Scientist: The target is a DUF7352 domain-containing protein from Rhodococcus, possibly just one domain of it, and the binder is a nanobody.

Target sequence: MHGPAAPVPAIHTSDYGIGDRAVRTRTIHRVNFEITDTVTVDLPTGARLLHVAPCRQHPDRRIDLWYECRVGVPARPHTLHVEGTGHPIVDDALYVGTVVASNGLVWHVYLDARLAQEVVLP

Starting nanobody: EVQLQESGGGLVQAGGSLRLSCAASGSISDFSWMGWYRQAPGKQREVVAVIMSSGSTNYVDSVKGRFTISRDNAKNTVYLQMNSLKPEDTAVYYCNVQIGKYGGREEWGKGTLVTVSS

The predicted pose of the binder on its target:
């Protein structure tokens, strides 16, 4: 005896790749960068930024950024801005996240939108 | 080799002010970070303030609003203006620089003693 049928709309395995398990179109990656006012990182076009945190190996000086992207999309340089609390931000910067470093300093990470290539914010 | 020379420490009464200086032997535009750390007797060294090449600053909460870090690129010098000093600010103050990016080299000054009497 089975429970009631799933209501419509049911999740279709082909709609997000479960039924097409051989087709995995997205991956998750990490870039690591030094805490400095302006830093260049390589991100694939259309990357979805997920999270920032202190780097596990150097939690007072470096930041980890995770992102999701489509398989096979080449990375391009992007500019991040890292600011202390209360400092002005560049007008075309988009908020990514806030990191409390292990030394107690608080850093706010912004993406420079002028050079962004279809990056999706967290 | 970059060399750092601190000056400006001394004895001051609570509520008073001191200005620390750190002169670098090379251009400070090449540094990722410059900053001040302090170590009180029996305690671990802690960050006080940092300044980045753009002039952007950050402070530990215990000194925010009382201390100001600044720099003069023409003199290759970083300053710490310390106002409203408290006995808890008593420590040896060290200048620190991070040279280069990508896990670059740190250099430390010899330190300057600040004593704040009650």
């Amino acid at each position: 005896m089975h429970g009631p049928a799933a209501p419509v709309p049911a999740i279709h395995t082909s709609d997000y790749g479960i039924g097409d398990r051989a087709v995995r179109t997205r991956t998750i990656h990490r870039v690591n960068f030094e805490i400095t006012d302006t830093v260049t990182v390589d991100l694939p076009t259309g990357a979805r930024l997920l999270h920032v945190a202190p780097c596990r190996q150097h939690p007072d000086r470096r930041i980890d950024l995770w992102y999701e992207c489509r398989v096979g999309v080449p990375a391009r340089p992007h500019t991040l801005h890292v600011e202390g609390t209360g400092h002005p931000i560049v007008d075309d910067a988009l908020y990514v996240g806030t990191v409390v470093a292990s030394n107690g300093l608080v850093w706010h990470v912004y993406l420079d939108a002028r050079l962004a290539q279809e990056v999706v914010l967290p | 080799e970059v060399q750092l020379q601190e000056s400006g420490g001394g004895l001051v009464q609570a509520g008073g002010s001191l200005r620390l200086s750190c002169a670098a032997s090379g251009s400070i535009s090449d540094f990722s970070w410059m900053g001040w750390y302090r170590q009180a007797p029996g305690k671990q060294r802690e960050v006080v303030a940092v300044i980045m090449s753009s002039g952007s600053t950050n402070y530990v909460d215990s000194v925010k609003g009382r201390f100001t870090i600044s720099r003069d690129n023409a003199k290759n010098t970083v300053y710490l203006q310390m106002n409203s000093l408290k006995p808890e600010d008593t420590a040896v103050y060290y200048c620190n620089v991070q040279i280069g990016k990508y896990g670059g080299r740190e250099e430390w000054g010899k330190g300057t003693l600040v004593t704040v009497s009650s």

What is the site like?

Colleague: It combines strands, bearing the target's hydrophobic Leu105 and Trp107, with loops bearing Ile35, Thr36, Asp37, Arg61 and His87. Numbering runs sequentially along each chain, without an antibody scheme. All structures and changes in binding here come from computation, not measurement.

Scientist: What does Ser54→Arg do in the binder's CDR2?

Colleague: It is expected to enhance affinity, so this mutant becomes the parent, the best design so far. Arginine gives up serine's side-chain hydrogen bond to the target's Asp37 but keeps the packing and the backbone bond. Neighbouring Gly55 adds its own backbone bond to Asp37, suggesting that how the loop sits matters more than the hydroxyl.

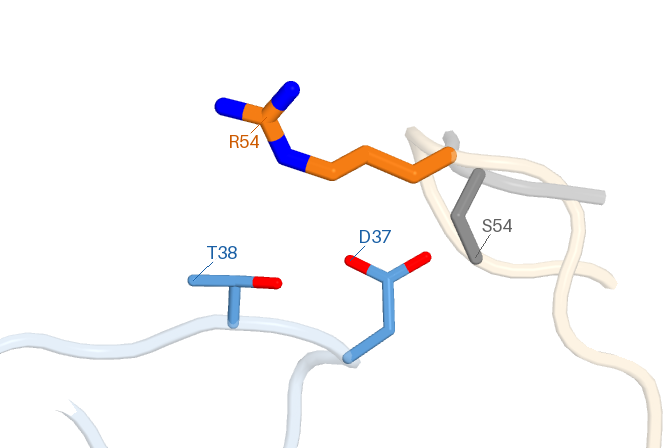
Ser54→Arg near Asp37 and Thr38, with the old side chain gray, the new one orange and target residues blue. Only one of the repeated predictions is pictured each time, with dashes for its possible hydrogen bonds; the discussion ignores those that don't recur across predictions.

Scientist: And Arg54→Ser + Gln98→Tyr + Arg105→Ser?

Colleague: It is level by the score, and the parent stays. In CDR3, Tyr98 rests against the target's Arg61, which glutamine only grazed, and the binder's Glu106 forms a salt bridge to it. Ser54 recovers its side-chain bond to Asp37, but Gly55 loses its bond, so gains and losses may cancel. Binder position 105 makes no lasting contact either way.

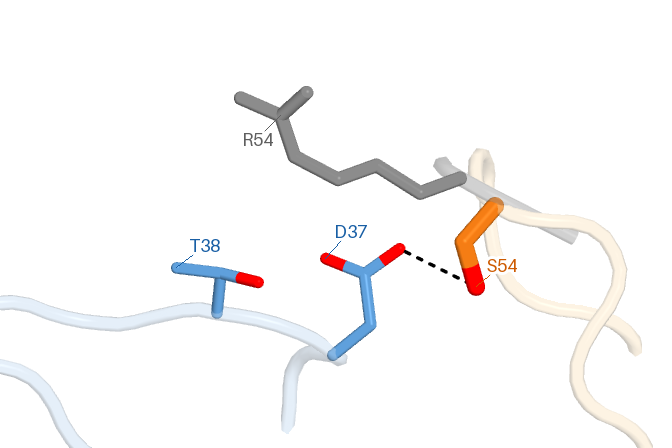
Arg54→Ser beside the target's Asp37 and Thr38.

Scientist: What about Ser32→Asn + Met52→Val + Gly100→Lys?

Colleague: That is predicted to be severely damaging, with no reliable binding mode. In the parent, CDR1's Ser32 hydrogen-bonds to the target's Glu34 and Thr36, Met52 lies against Thr36, Asp37 and Trp107, and Gly100 brushes Glu34. Valine may be too short to replace methionine, but any of the three could be responsible.

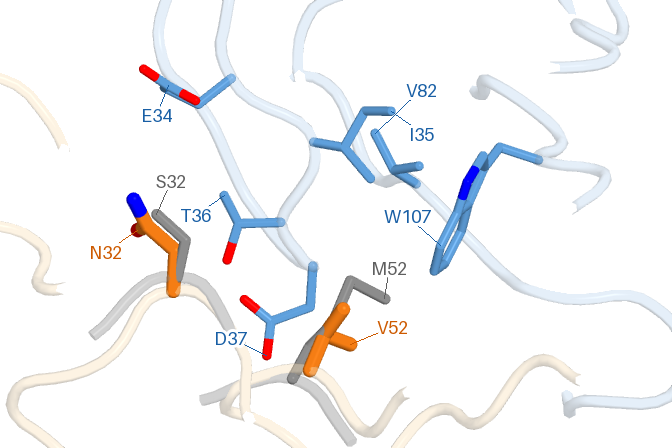
Met52→Val and Ser32→Asn with the target's Glu34, Thr36, Asp37 and Trp107.

Scientist: How does Trp33→Ile + Ser53→Arg + Asn58→Leu fare?

Colleague: It underperforms badly in silico, and its placement is uncertain. The parent's Trp33 covers the target's Ile35 and Trp107, while Ser53 skims Thr36 and Asp37. Asn58 contacts Gly84, Leu105 and Trp107 and hydrogen-bonds to the backbone of Val106. Leucine's side chain cannot make that bond, which is one possible cause.

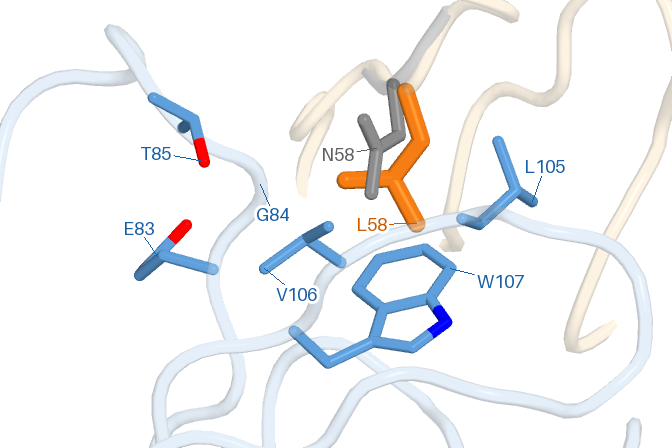
Asn58→Leu laid onto the parent's pose, near the target's Leu105, Val106 and Trp107.

Scientist: And Asn58→Tyr alone?

Colleague: It is predicted to destabilize the complex greatly, leaving no dependable pose. The large ring probably cannot fit where asparagine reaches the target's Val106 backbone.

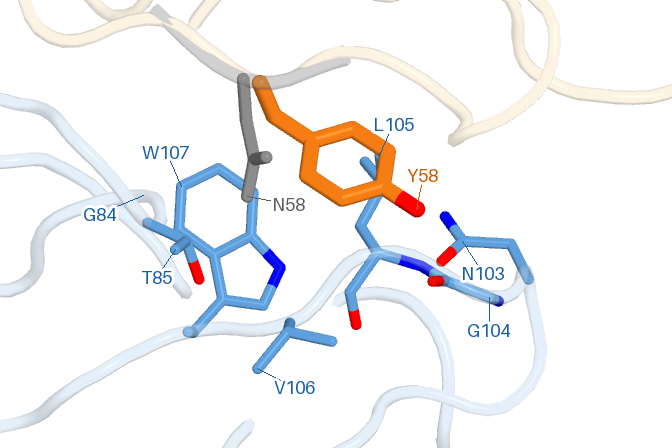
Asn58→Tyr overlaid on the parent's pose, by the target's Gly84, Leu105, Val106 and Trp107.

Scientist: What happens with Arg54→Phe + Tyr102→Trp + Gly104→Arg?

Colleague: The mutant is far inferior by the score and cannot be placed with confidence. The parent's Arg54 sits on the target's Asp37, whereas in CDR3 Tyr102 only skirts Glu34 and Arg62, and Gly104 has no persistent contact. Those contacts don't identify a cause.

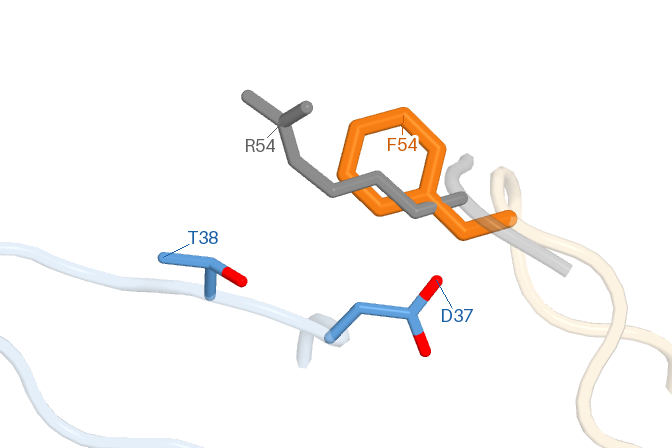
Arg54→Phe next to the target's Asp37 and Thr38.

Scientist: What of Met52→Tyr?

Colleague: It is expected to reduce affinity sharply, and no trustworthy pose emerges. Flexible methionine fits among the target's Thr36, Asp37 and Trp107, where a rigid ring is probably too bulky.

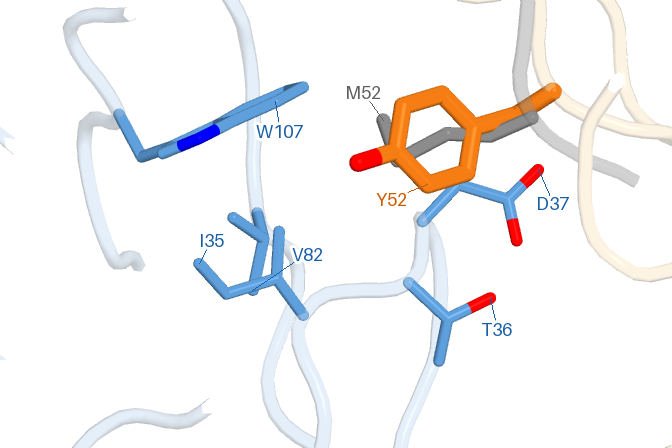
Met52→Tyr among the target's Thr36, Asp37 and Trp107.

Scientist: And Val50→Tyr + Gly55→Arg, both in CDR2?

Colleague: This pair underperforms heavily in silico, without a credible binding mode. Val50 nestles against the target's Leu105 and Trp107, and Gly55's backbone bonds to Asp37. Tyrosine might crowd the hydrophobic patch, or arginine might disturb the loop.

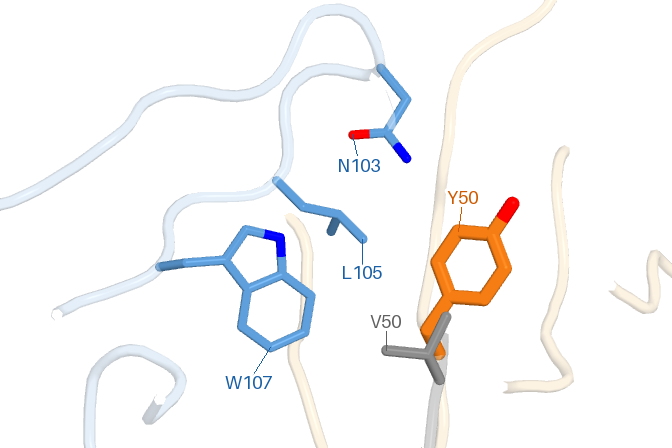
Val50→Tyr facing the target's Asn103, Leu105 and Trp107.

Scientist: How about Trp33→Ala + Met52→Tyr?

Colleague: The combination is predicted to be highly damaging, and its pose is unresolved. Both original side chains touch the target's Trp107. Tyr52 is already poor alone, and any room freed by Ala33 doesn't rescue it.

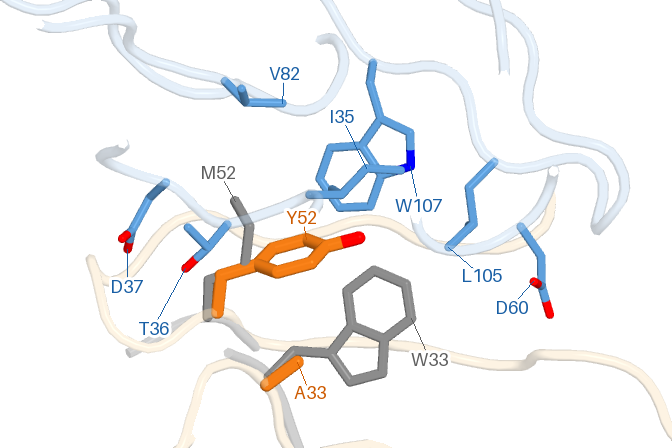
Met52→Tyr and Trp33→Ala placed on the parent's pose, around the target's Ile35, Asp37 and Trp107.

Scientist: What does Tyr102→Gln do?

Colleague: It is predicted to be tolerated, with no real change, so the parent stands. Either side chain makes only glancing contact with the target's Glu34 and Arg62, so the ring seems to contribute little.

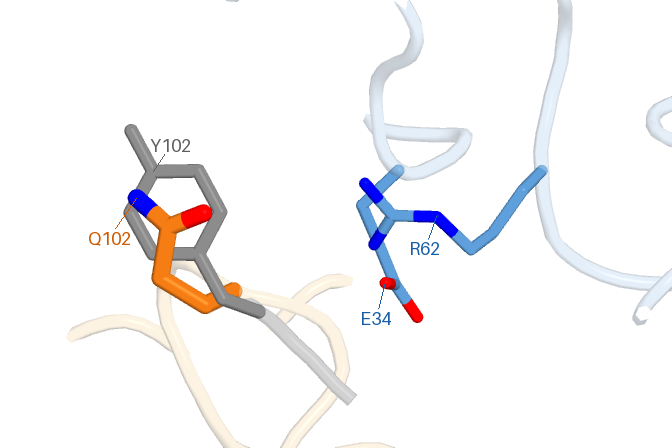
Tyr102→Gln near the target's Glu34 and Arg62.

Scientist: And Arg54→Met + Gln98→Tyr?

Colleague: This mutant outperforms the parent in silico and replaces it. Met54 preserves the packing and backbone bond with the target's Asp37, so a positive charge appears unnecessary there. Tyr98 lies against Glu34 and Arg61, and the binder's Glu106 again pairs with Arg61. An aromatic face suits arginine's flat charged group, though neither substitution can take sole credit.

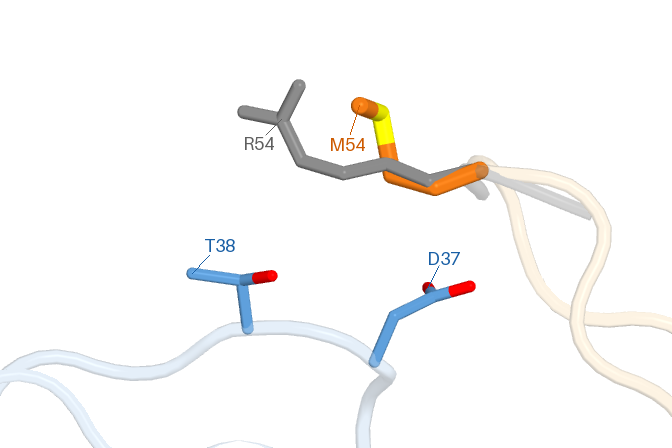
Arg54→Met alongside the target's Asp37 and Thr38.

Scientist: What about Met52→Phe + Glu106→Leu?

Colleague: Together they are predicted to destabilize the complex severely, and no convincing pose remains. Leucine cannot form the salt bridge to the target's Arg61, and phenylalanine may crowd the space by Trp107, as tyrosine seems to. Either could account for it.

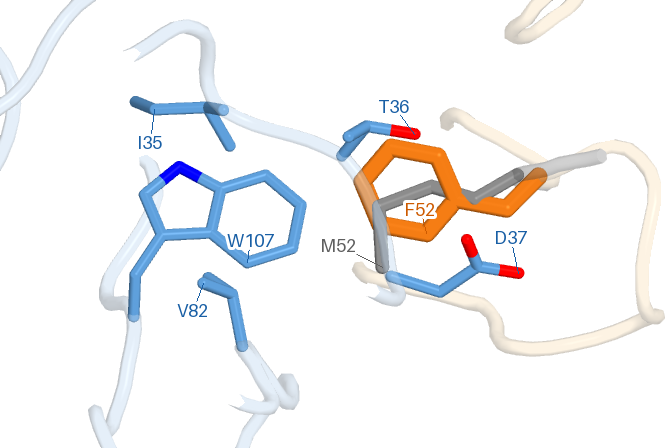
Met52→Phe by the target's Thr36, Asp37 and Trp107.

Scientist: And Ser32→Asn + Trp33→Gln in CDR1?

Colleague: The pair is predicted to be advantageous and is carried forward. Trp33's packing against the target's Ile35, Arg61, Leu105 and Trp107 gives way to Gln33's hydrogen bonds to Arg61 and the Ile35 backbone. Asn32 bonds through its backbone to Thr36, which serine was hardly touching. The binder's Ser53 and Asn96 also gain bonds, to Thr36 and Arg61 respectively. This polar edge seems to reward hydrogen bonding over bulk.

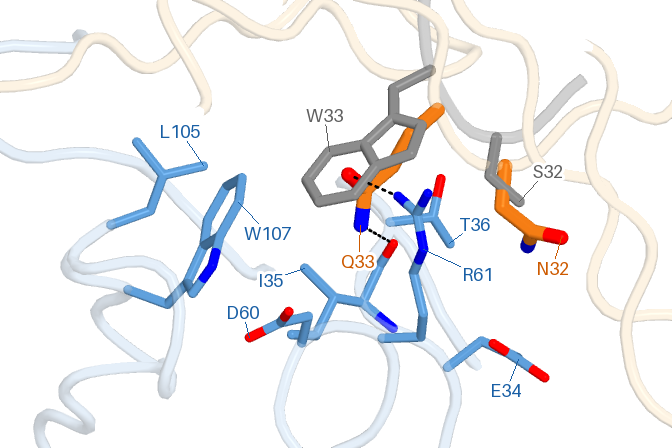
Trp33→Gln and Ser32→Asn with the target's Ile35, Thr36, Arg61 and Trp107.

Scientist: How does Gly55→Lys + Asn58→Asp compare?

Colleague: It is inferior by the score, so the parent is kept. Lys55 lacks glycine's backbone bond to the target's Asp37. Asp58 retains the Val106 bond and the packing on Leu105 and Trp107, but leaves Gly84. The binder's Asn32 loses its bond to Thr36, and Ser56 its bond to His87, apparently outweighing a few new contacts.

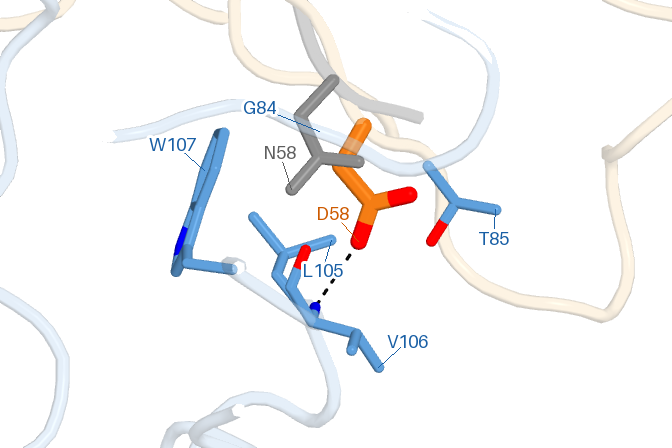
Asn58→Asp near the target's Gly84, Leu105, Val106 and Trp107.

Scientist: And Met52→Leu + Gly55→Lys + Asn58→Asp?

Colleague: That is expected to enhance affinity, and it becomes the parent. Only Leu52 separates it from the previous mutant, so leucine makes the difference in this background. It keeps methionine's contacts and also reaches the target's Val82. Lys55 now makes the backbone bond to Asp37, Asp58 holds Val106, and Gln33 gains contacts with Ile35 and the Arg61 backbone, although Ser56 still loses His87. Leucine's branched tip may seat the loop better.

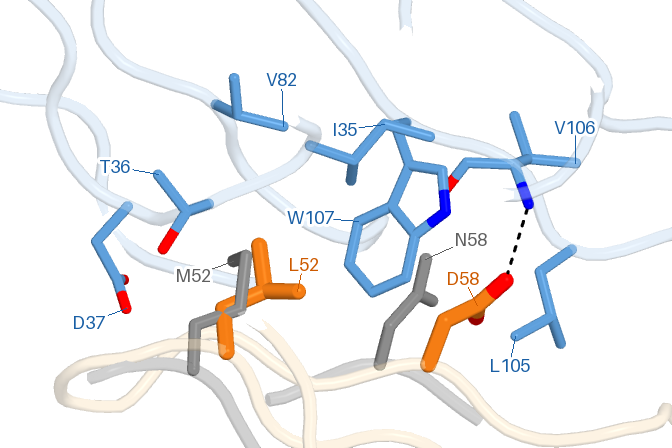
Met52→Leu and Asn58→Asp with the target's Asp37, Val82, Val106 and Trp107.

Scientist: What about Asp58→Asn + Tyr98→Gln?

Colleague: Restoring those starting residues is predicted to be very damaging, and the parent stays. Both positions keep their target partners, so their own contacts don't explain the drop. The binder's Gln33, however, loses its bonds to Arg61 and its packing on Ile35, while Tyr102 gains a backbone bond to Glu34. Tyr98 may help position Arg61, but the two effects aren't separated.

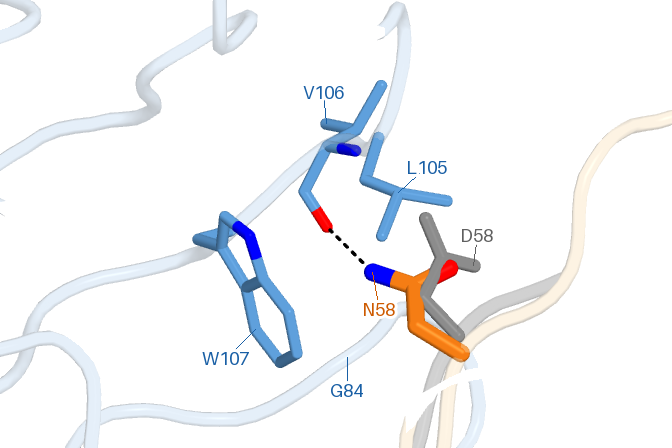
Asp58→Asn beside the target's Leu105, Val106 and Trp107.

Scientist: Which design is best overall?

Colleague: The one carrying Ser32→Asn + Trp33→Gln + Met52→Leu + Ser54→Met + Gly55→Lys + Asn58→Asp + Gln98→Tyr. It is far superior to the start by the score, with a confidently modelled interface.

Its sequence: EVQLQESGGGLVQAGGSLRLSCAASGSISDFNQMGWYRQAPGKQREVVAVILSMKSTDYVDSVKGRFTISRDNAKNTVYLQMNSLKPEDTAVYYCNVYIGKYGGREEWGKGTLVTVSS

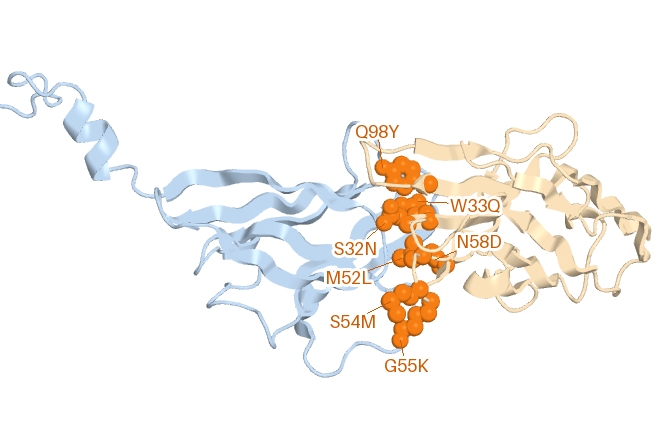
The whole final complex, with the target pale blue, the binder pale orange and side chains that differ from the start as orange spheres.

Scientist: So what does this target want from a binder?

Colleague: The predictions favor an interface built on CDR2. The binder's aliphatic Val47, Val50 and Leu52 cover the patch around the target's Leu105 and Trp107. Backbone groups at binder positions 53 to 56 surround Asp37, Ser56 and Thr57 reach Glu83 and His87, and a small polar residue at 58, here aspartate, bonds to the Val106 backbone.

Outside CDR2, they favor Asn32 and Gln33 along the target's Ile35 and Thr36, with Gln33, Asn96, aromatic Tyr98 and acidic Glu106 gathered around Arg61. They argue against aromatic rings at binder positions 52 and 58, most clearly tyrosine, and against using Lys55 and Asp58 together without Leu52.